# An antibody against a YCII-related domain

A protein surface that mixes exposed charges with hydrophobic side chains poses a problem of desolvation. A binder gains by covering the hydrophobic groups, but each polar group it strips of water needs a new partner. The site studied here, on a YCII-related domain-containing protein from Nocardiaceae, presented this mixture across helices, loops and a strand edge. Both the structures and the binding verdicts drawn from them were computed, not measured.

Target: MTVYAVQYRYSPELAGERQSARPQHNEWLQSLIARGTALCTGPFADGSGGLLIFESPSRLDLDEILAGDPFSVHNLIHETVIHEWKPLHGRVG

Starting antibody Fv: VH: EVQLVESGGGLVQPGGSLRLSCVASGLIFSGFVLSWVRQAPGKGLEWVSAIDVYFGTLYYSDSVKGRFTISRDSSMNTLYLQMDSLRVEDTAVYFCARILVRRRSISSGGNHITNYWGQGTLVTVSS VL: QSVVTQPPSVSAAPGQKVTISCSGGSFNIGLNGVSWYQQLPGTAPKLLIYDDDLRVSGIPDRFSGSKSGTSATLDITGLQTGDEADYYCGTWDDSLNADVFGGGTKLTVL

Here is the predicted structure of the unmutated complex.
Amino acid sequence: MTVYAVQYRYSPELAGERQSARPQHNEWLQSLIARGTALCTGPFADGSGGLLIFESPSRLDLDEILAGDPFSVHNLIHETVIHEWKPLHGRVG
Amino acid sequence: EVQLVESGGGLVQPGGSLRLSCVASGLIFSGFVLSWVRQAPGKGLEWVSAIDVYFGTLYYSDSVKGRFTISRDSSMNTLYLQMDSLRVEDTAVYFCARILVRRRSISSGGNHITNYWGQGTLVTVSS
Amino acid sequence: QSVVTQPPSVSAAPGQKVTISCSGGSFNIGLNGVSWYQQLPGTAPKLLIYDDDLRVSGIPDRFSGSKSGTSATLDITGLQTGDEADYYCGTWDDSLNADVFGGGTKLTVL
């Protein structure tokens, strides 16, 4: 199992569409949190994007998980940046 | 685990019809595309048709448009390919496949990644 | 004729390196990620690499992918006889609204 830091970057012109899809997006996140797949997720305070911390067996398995995000399905994310992450100190969430 | 199992292949005369089935197990059917890819004997892979599971959008290659119909029965986890007006050049092994669609940015068409394949079913179109 | 082309064959001795090219255009390789597939005789294709250079877990690191402009490359180093297979690149084409595969490259290890 590897921890991944996933950053979504949002453009402002799709904020309305994201607001409309947010209930489905939150339901998707809550199911992943319940399974322990999503460790901690949340939007940036300025609305410019979000940070999602996942645990996944591989990058391909992570890409399969992310493809199911309603924001991804509706093409509402300007850019997604993914890093393998080694959480060494503190707690997440 | 994901498994895709095709059936319905066989020998048919030109002008005839066949219906292929693909039973999918272990799939989570959100954000994916289900697809048929064929391979004529001694030839390469040719994408045939796809269905977007979420939006229901249907896609066809020009070589089969108007003759083949893709459909899906979500209650039975089954993908179908109805093949009408068959020609000798439709002779191939037909693979059922699952395509993962990922976009790095809003401006790209995305990554189309065929990460699960069935073992194929043979269709032979011959007099 | 695919809009994405590959050499029909390549060959090299065990332990050596081969390079398989995949040439396309601005509506396919130039815009979208490239995947590479291995097809052993009598079997279904298997995904090796996606998004130009991301190796699937379990694939040896002697397989690597790259892309420059509208051309993609699969490199295989330390060739083994078990690497004999057909290799395909695949990508989405925005103008055709279709997935496209290259014509395939037969690798022979001599």

Antibody residues carry HC (heavy chain) or LC (light chain), numbered sequentially along each chain; all others belong to the target. Each step was built on, and compared with, the current lead, initially the starting design.

## The heavy chain on the helical face

Step 1 introduced HC Phe55Leu + LC Leu54Val, and the complex was predicted to be far less stable. HC Phe55 in CDR-H2 had rested against Val73 and His74, and LC Leu54 in CDR-L2 against Arg59. Both replacements offered less hydrophobic surface, but the variant had no reliable placement, leaving the cause uncertain.

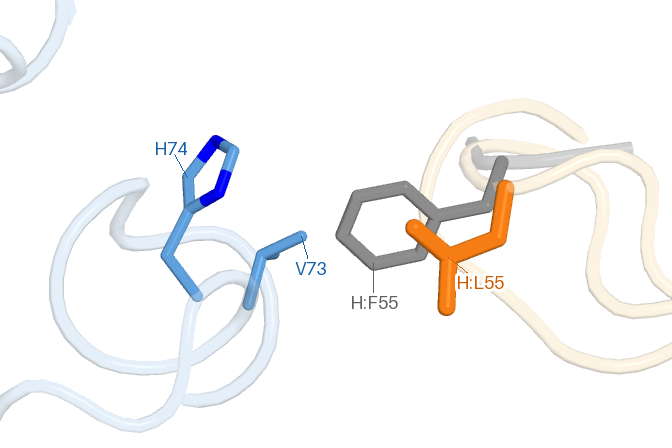
HC Phe55Leu overlaid on the earlier pose near Val73 and His74, with the old side chain gray, the new one orange and target residues blue. Each close-up shows one of several predicted models, with close polar atoms joined by dashes; the text counts only contacts that most of the models share.

In step 2, with HC Phe32Leu + HC Leu100Asp, the modelled interaction suffered severely. HC Phe32 had only grazed Glu64, whereas HC Leu100 in CDR-H3 had lain against Asp63 and Glu64. No dependable pose emerged, plausibly because the new carboxylate would be repelled by those acids.

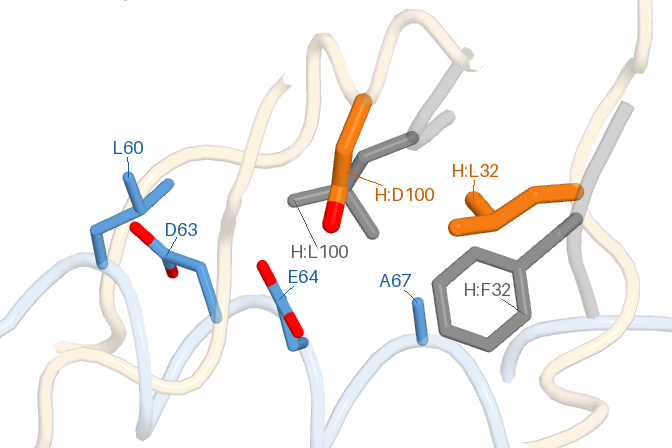
HC Leu100Asp and HC Phe32Leu overlaid on the earlier pose near Leu60, Asp63, Glu64 and Ala67.

Step 3 tested HC Phe29Tyr + HC Arg104Tyr, and predicted affinity increased. HC Phe29 in CDR-H1 had made no persistent contact; the tyrosine hydrogen-bonded to Arg35 and packed against Ile65. HC Tyr104 kept the arginine's backbone hydrogen bond with Thr80 and added bonds to Arg59 and Asp63. Nearby, HC Arg103 settled against Asn75, although LC Asp51 came close to the similarly charged Asp63. Hydroxyls can both donate and accept hydrogen bonds, so either tyrosine could have helped. This variant became the current lead.

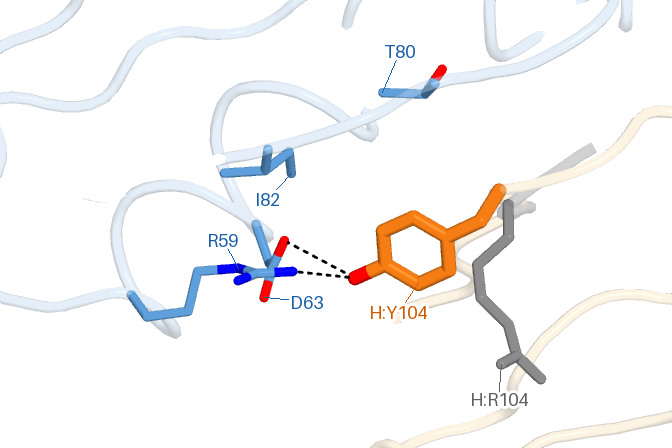
HC Arg104Tyr with Arg59, Asp63, Thr80 and Ile82.

Step 4 brought HC Tyr29His + HC Arg103Asn, and the complex was expected to be less stable. The histidine exchanged Arg35 and Ile65 for the Glu64 backbone and Ala67, while the asparagine only brushed Asn75 and Thr80. Both side chains were shorter, and lost reach may have mattered at either position.

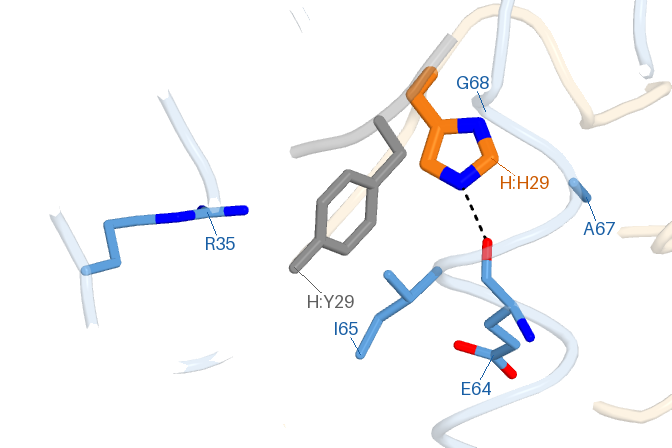
HC Tyr29His with Arg35, Glu64, Ile65, Ala67 and Gly68.

## CDR-H3 between helix and strand

With HC Leu100Asn + HC Ser105Tyr in step 5, the predicted interaction suffered badly. No trustworthy pose was found. HC Leu100 had covered Asp63, Glu64 and Ala67, and even a neutral polar replacement accompanied a large decline, suggesting that hydrophobic cover mattered. However, a bulky ring in place of HC Ser105, which had just skimmed His78, might also have interfered.

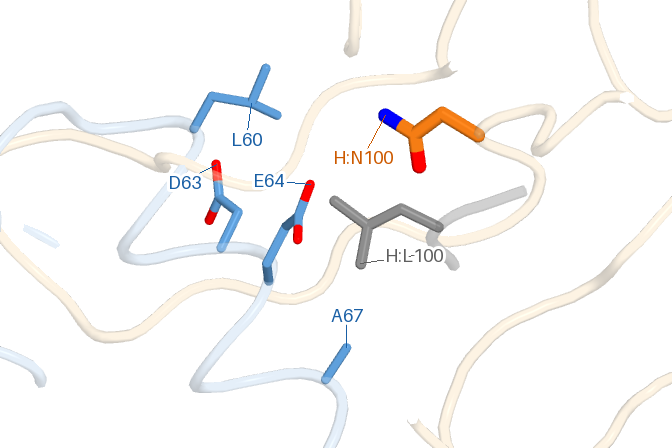
HC Leu100Asn overlaid on the earlier pose near Leu60, Asp63, Glu64 and Ala67.

In step 6, the HC Arg103Asn + HC Ile106Leu variant's computed affinity decreased. The leucine kept the isoleucine's packing and backbone bond with His78 and also reached Asn75 and Ile77, while HC Arg102 gained a hydrogen bond to Ser72. HC Asn103 again largely lost touch with Asn75, making it the likelier liability.

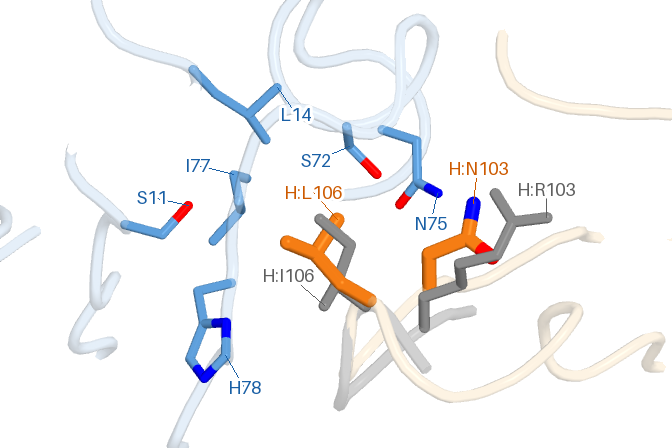
HC Ile106Leu and HC Arg103Asn near Leu14, Ser72, Asn75, Ile77 and His78.

## Both chains around Asp63 and Glu64

Given HC Arg98Met + LC Tyr50Pro in step 7, the complex was predicted to be much less stable. HC Arg98 had formed a salt bridge with Glu64. LC Tyr50, a framework residue, had packed against Leu60 and hydrogen-bonded to its backbone and to Asp63. Neither replacement could supply those polar bonds, and the binder's position became uncertain.

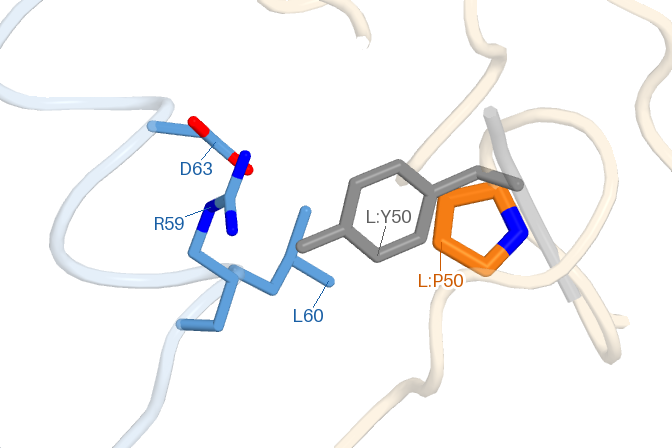
LC Tyr50Pro overlaid on the earlier pose near Arg59, Leu60 and Asp63.

Step 8 paired HC Tyr116Arg + LC Tyr50Ile, and the modelled interaction suffered greatly. No convincing pose was obtained. HC Tyr116 had scarcely met Glu64, so the more evident loss was LC Tyr50: isoleucine is hydrophobic but lacks both the ring and the hydroxyl.

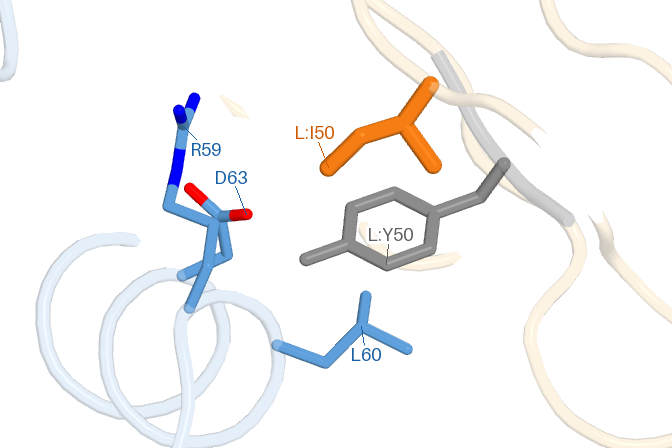
LC Tyr50Ile with Arg59, Leu60 and Asp63.

For HC Arg103Gly + HC Ser105Arg in step 9, predicted affinity fell sharply. HC Arg105 packed against His78, which the serine had only grazed, but the glycine gave up Asn75. HC Tyr104 lost its bonds to Arg59 and Asp63, and HC Arg102 left Leu66 and approached the positive Arg59. The mutations seemed to have disturbed the surrounding loop.

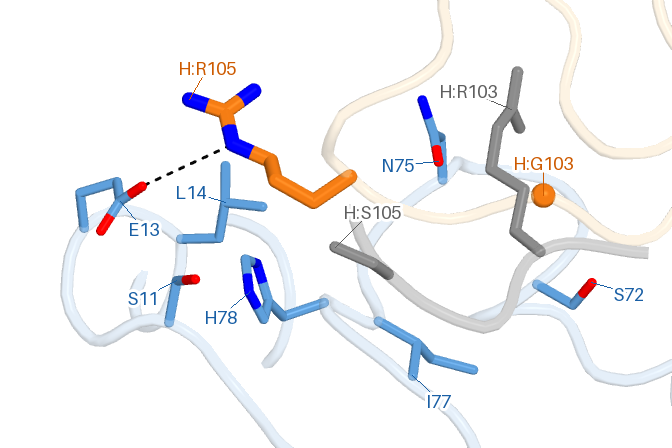
HC Ser105Arg and HC Arg103Gly near Leu14, Asn75, Ile77 and His78, with the old binder overlaid on the new pose.

Step 10 combined HC Asn115Ser + LC Tyr50Ile, and the complex was expected to be far less stable. HC Asn115 had hydrogen-bonded to Glu64, which a shorter serine might not reach. As with the other replacements of LC Tyr50, no reliable pose remained. This recurrence implicated the tyrosine, although it was never mutated alone.

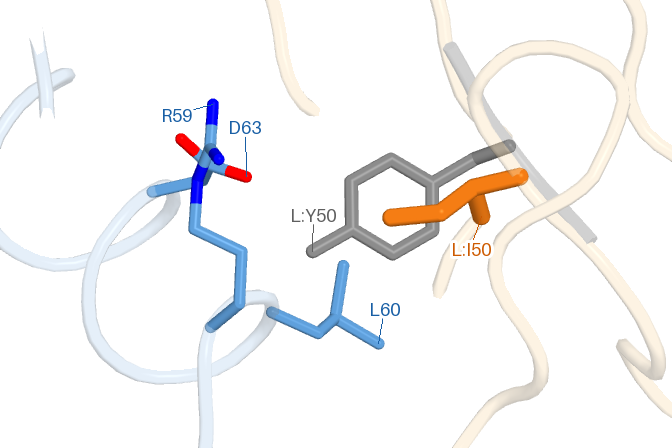
LC Tyr50Ile beside Arg59, Leu60 and Asp63.

In step 11, HC Arg103Ser + LC Asp51Asn, the computed interaction suffered heavily. The asparagine removed a negative charge near Asp63, but neither new residue held a steady contact. Packing against Asn75 disappeared, as did HC Tyr54's packing against His74. HC Tyr104 lost its Arg59 bond while gaining packing against Asp63 and Ile82. Any relief of repulsion apparently failed to offset the losses.

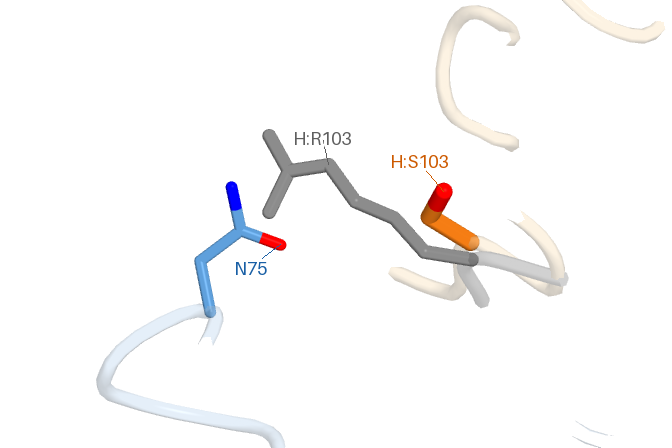
HC Arg103Ser with Asn75.

## The Asp63–Ala67 stretch and its neighbors

Step 12 made HC Arg102Tyr + HC Ile106Asn, and modelled affinity decreased. The tyrosine still lay against Asp63 and Ala67, without the arginine's Asp63 salt bridge or Leu66 contact. HC Asn106 added a hydrogen bond to His78, but HC Arg103 left Asn75 and LC Leu54 left Arg59. The contacts did not single out either mutation.

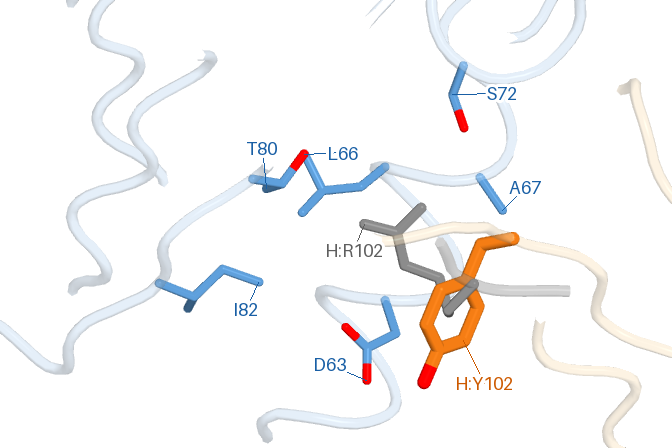
HC Arg102Tyr near Asp63, Leu66, Ala67 and Ser72.

With HC Tyr54His + HC Arg103Gly in step 13, the complex was predicted to be much less stable. HC Tyr54 had covered Val73 and His74 and hydrogen-bonded to the latter, a role a smaller ring might not fill. The variant could not be placed reliably, and since the glycine had already accompanied a large decline, the histidine's share was unclear.

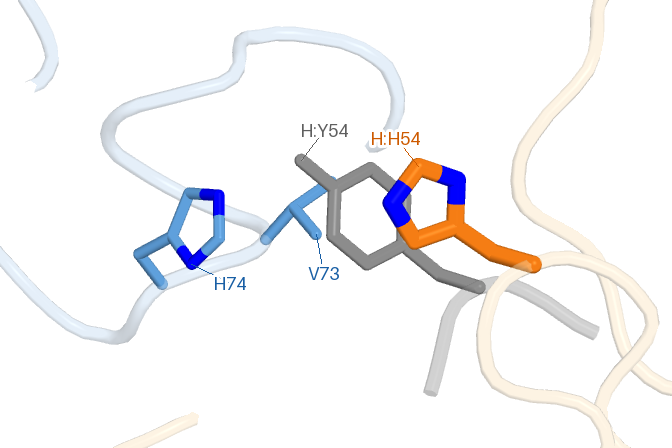
HC Tyr54His with Val73 and His74.

Step 14 introduced HC Arg102Leu + HC Asn115Asp, and the predicted interaction benefited. The leucine kept only packing against Asp63, giving up the salt bridge. The aspartate lost the asparagine's bond to Glu64 and merely grazed Leu60. Around them, HC Arg98 packed against Glu64, HC Arg103 against Val73 and HC Tyr104 against Asp63, though that tyrosine lost its Arg59 bond. LC Asp51 no longer crowded Asp63. Better packing and less repulsion may have outweighed the lost polar bonds. The pair was carried forward in the current lead.

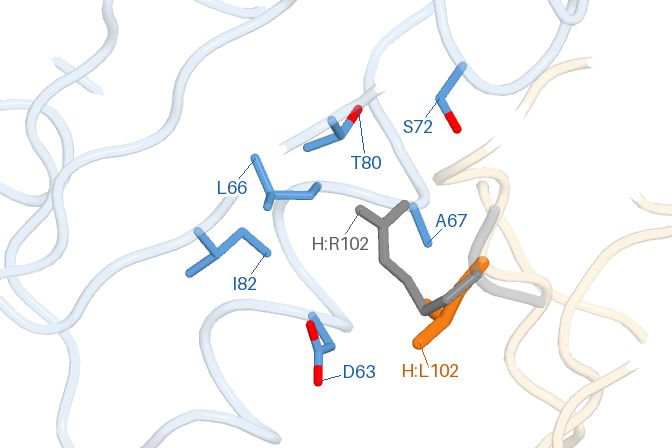
HC Arg102Leu near Asp63, Leu66, Ala67 and Ser72.

## The strand edge and the outer loops

In step 15, the HC Tyr104Asp + HC Ser105Gly variant's expected affinity decreased. HC Tyr104 had packed against Asp63, Leu66, Thr80 and Ile82, with hydrogen bonds to Asp63 and the Thr80 backbone. The aspartate touched only Glu79, another acid. The glycine formed backbone bonds with Ile77 and His78, but these apparently could not make up for the ring.

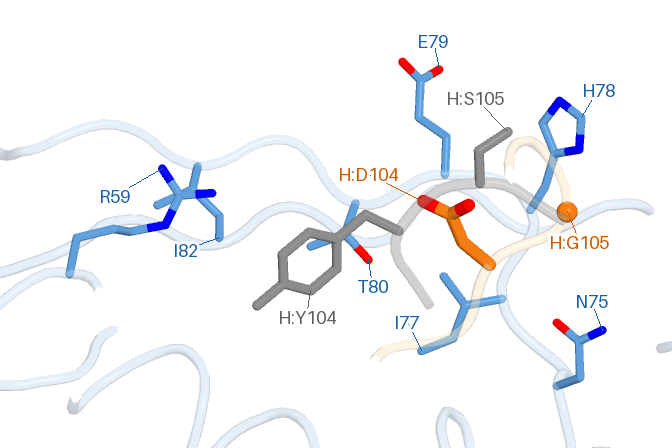
HC Tyr104Asp and HC Ser105Gly near Ile77, His78, Glu79, Thr80 and Ile82.

Given HC Val101Ile + HC Ile106Leu in step 16, the complex was predicted to be about as stable as before, and the current lead stood. HC Ile101, like the valine, hardly touched Ala67. HC Leu106 preserved the His78 contacts and extended to Leu14, Asn75 and Ile77, without evident benefit. Its tolerance here strengthened the suspicion on HC Arg103Asn in step 6.

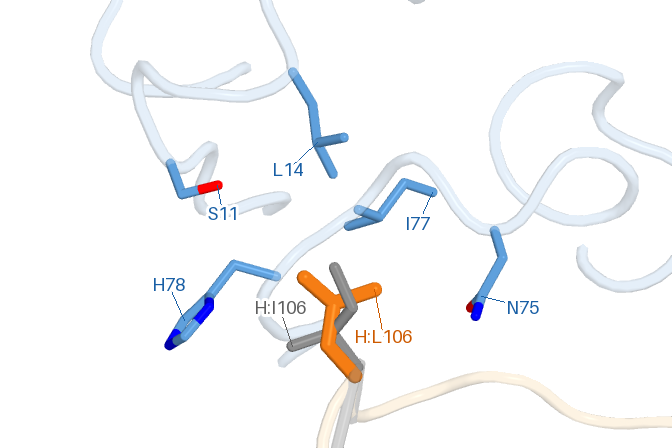
HC Ile106Leu with Leu14, Asn75, Ile77 and His78.

Step 17 tested HC Ile28Asp + HC Phe55Leu, and the modelled interaction was essentially unaffected, so neither was kept. The aspartate turned a glancing contact with Arg35 into a salt bridge. The leucine retained Val73 but lost His74, as HC Tyr54 lost its hydrogen bond there. Gain and loss may have cancelled. HC Phe55Leu was thus tolerable in this setting, so the step 1 result may have depended on LC Leu54Val or the earlier background.

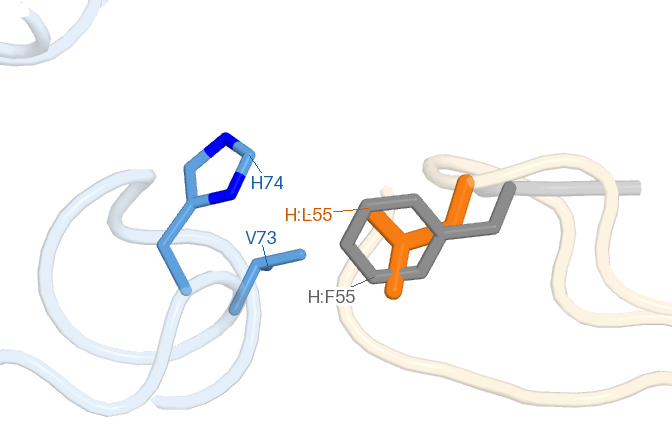
HC Phe55Leu with Val73 and His74.

With HC Ser105Asn + HC Ile106Leu in step 18, predicted affinity was roughly maintained, and the current lead stayed. The asparagine, like the serine, only skimmed His78. The leucine again reached Leu14, Asn75 and Ile77 while keeping the His78 backbone bond, suggesting that this extra contact added little.

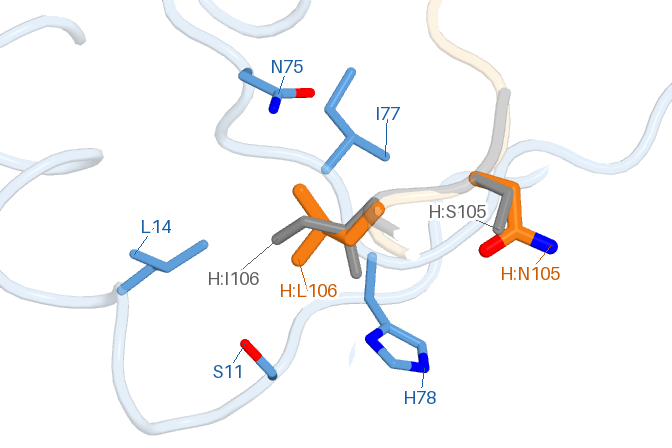
HC Ile106Leu and HC Ser105Asn near Leu14, Asn75, Ile77 and His78.

## What the interface favors

The best design overall came from step 14 and carried HC Phe29Tyr + HC Arg102Leu + HC Arg104Tyr + HC Asn115Asp. It had a confidently modelled interface and was predicted to bind better than the starting design.

Its sequence: VH: EVQLVESGGGLVQPGGSLRLSCVASGLIYSGFVLSWVRQAPGKGLEWVSAIDVYFGTLYYSDSVKGRFTISRDSSMNTLYLQMDSLRVEDTAVYFCARILVLRYSISSGGNHITDYWGQGTLVTVSS VL: QSVVTQPPSVSAAPGQKVTISCSGGSFNIGLNGVSWYQQLPGTAPKLLIYDDDLRVSGIPDRFSGSKSGTSATLDITGLQTGDEADYYCGTWDDSLNADVFGGGTKLTVL

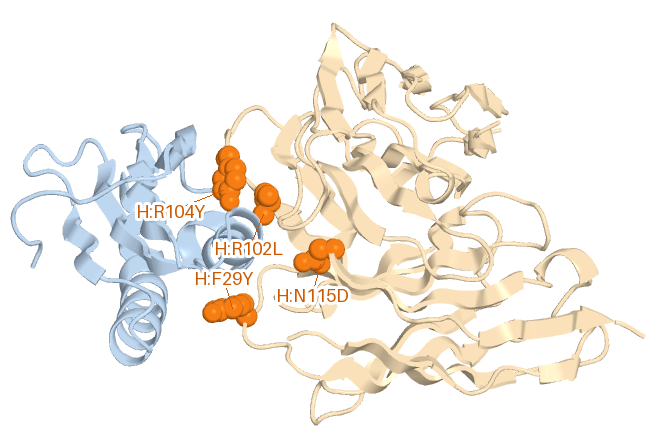
The whole final complex, with the target pale blue, the binder pale orange and side chains that differ from the start as orange spheres.

Because mutations came in pairs, the lessons for single positions are inferences. The predictions favor tyrosines that both pack and hydrogen-bond: LC Tyr50 at Leu60 and Asp63, HC Tyr104 between Asp63 and the Thr80 strand, HC Tyr29 at Arg35 and Ile65, and HC Tyr54 at Val73 and His74. They also favor HC Arg98 paired with Glu64 and the long HC Arg103 against Val73 and Asn75. Hydrophobic side chains suit HC Leu100 and HC Leu102 over the acidic helix, the latter alongside HC Asp115. HC position 106 accepts isoleucine or leucine, with its backbone bonded to His78.

The predictions argue against short polar residues at HC position 100, small ones at HC position 103, aspartate at HC position 104, bulky ones at HC position 105, and removing LC Tyr50. They favor keeping the packing around Asp63 and Glu64 intact over simply adding contacts at the rim.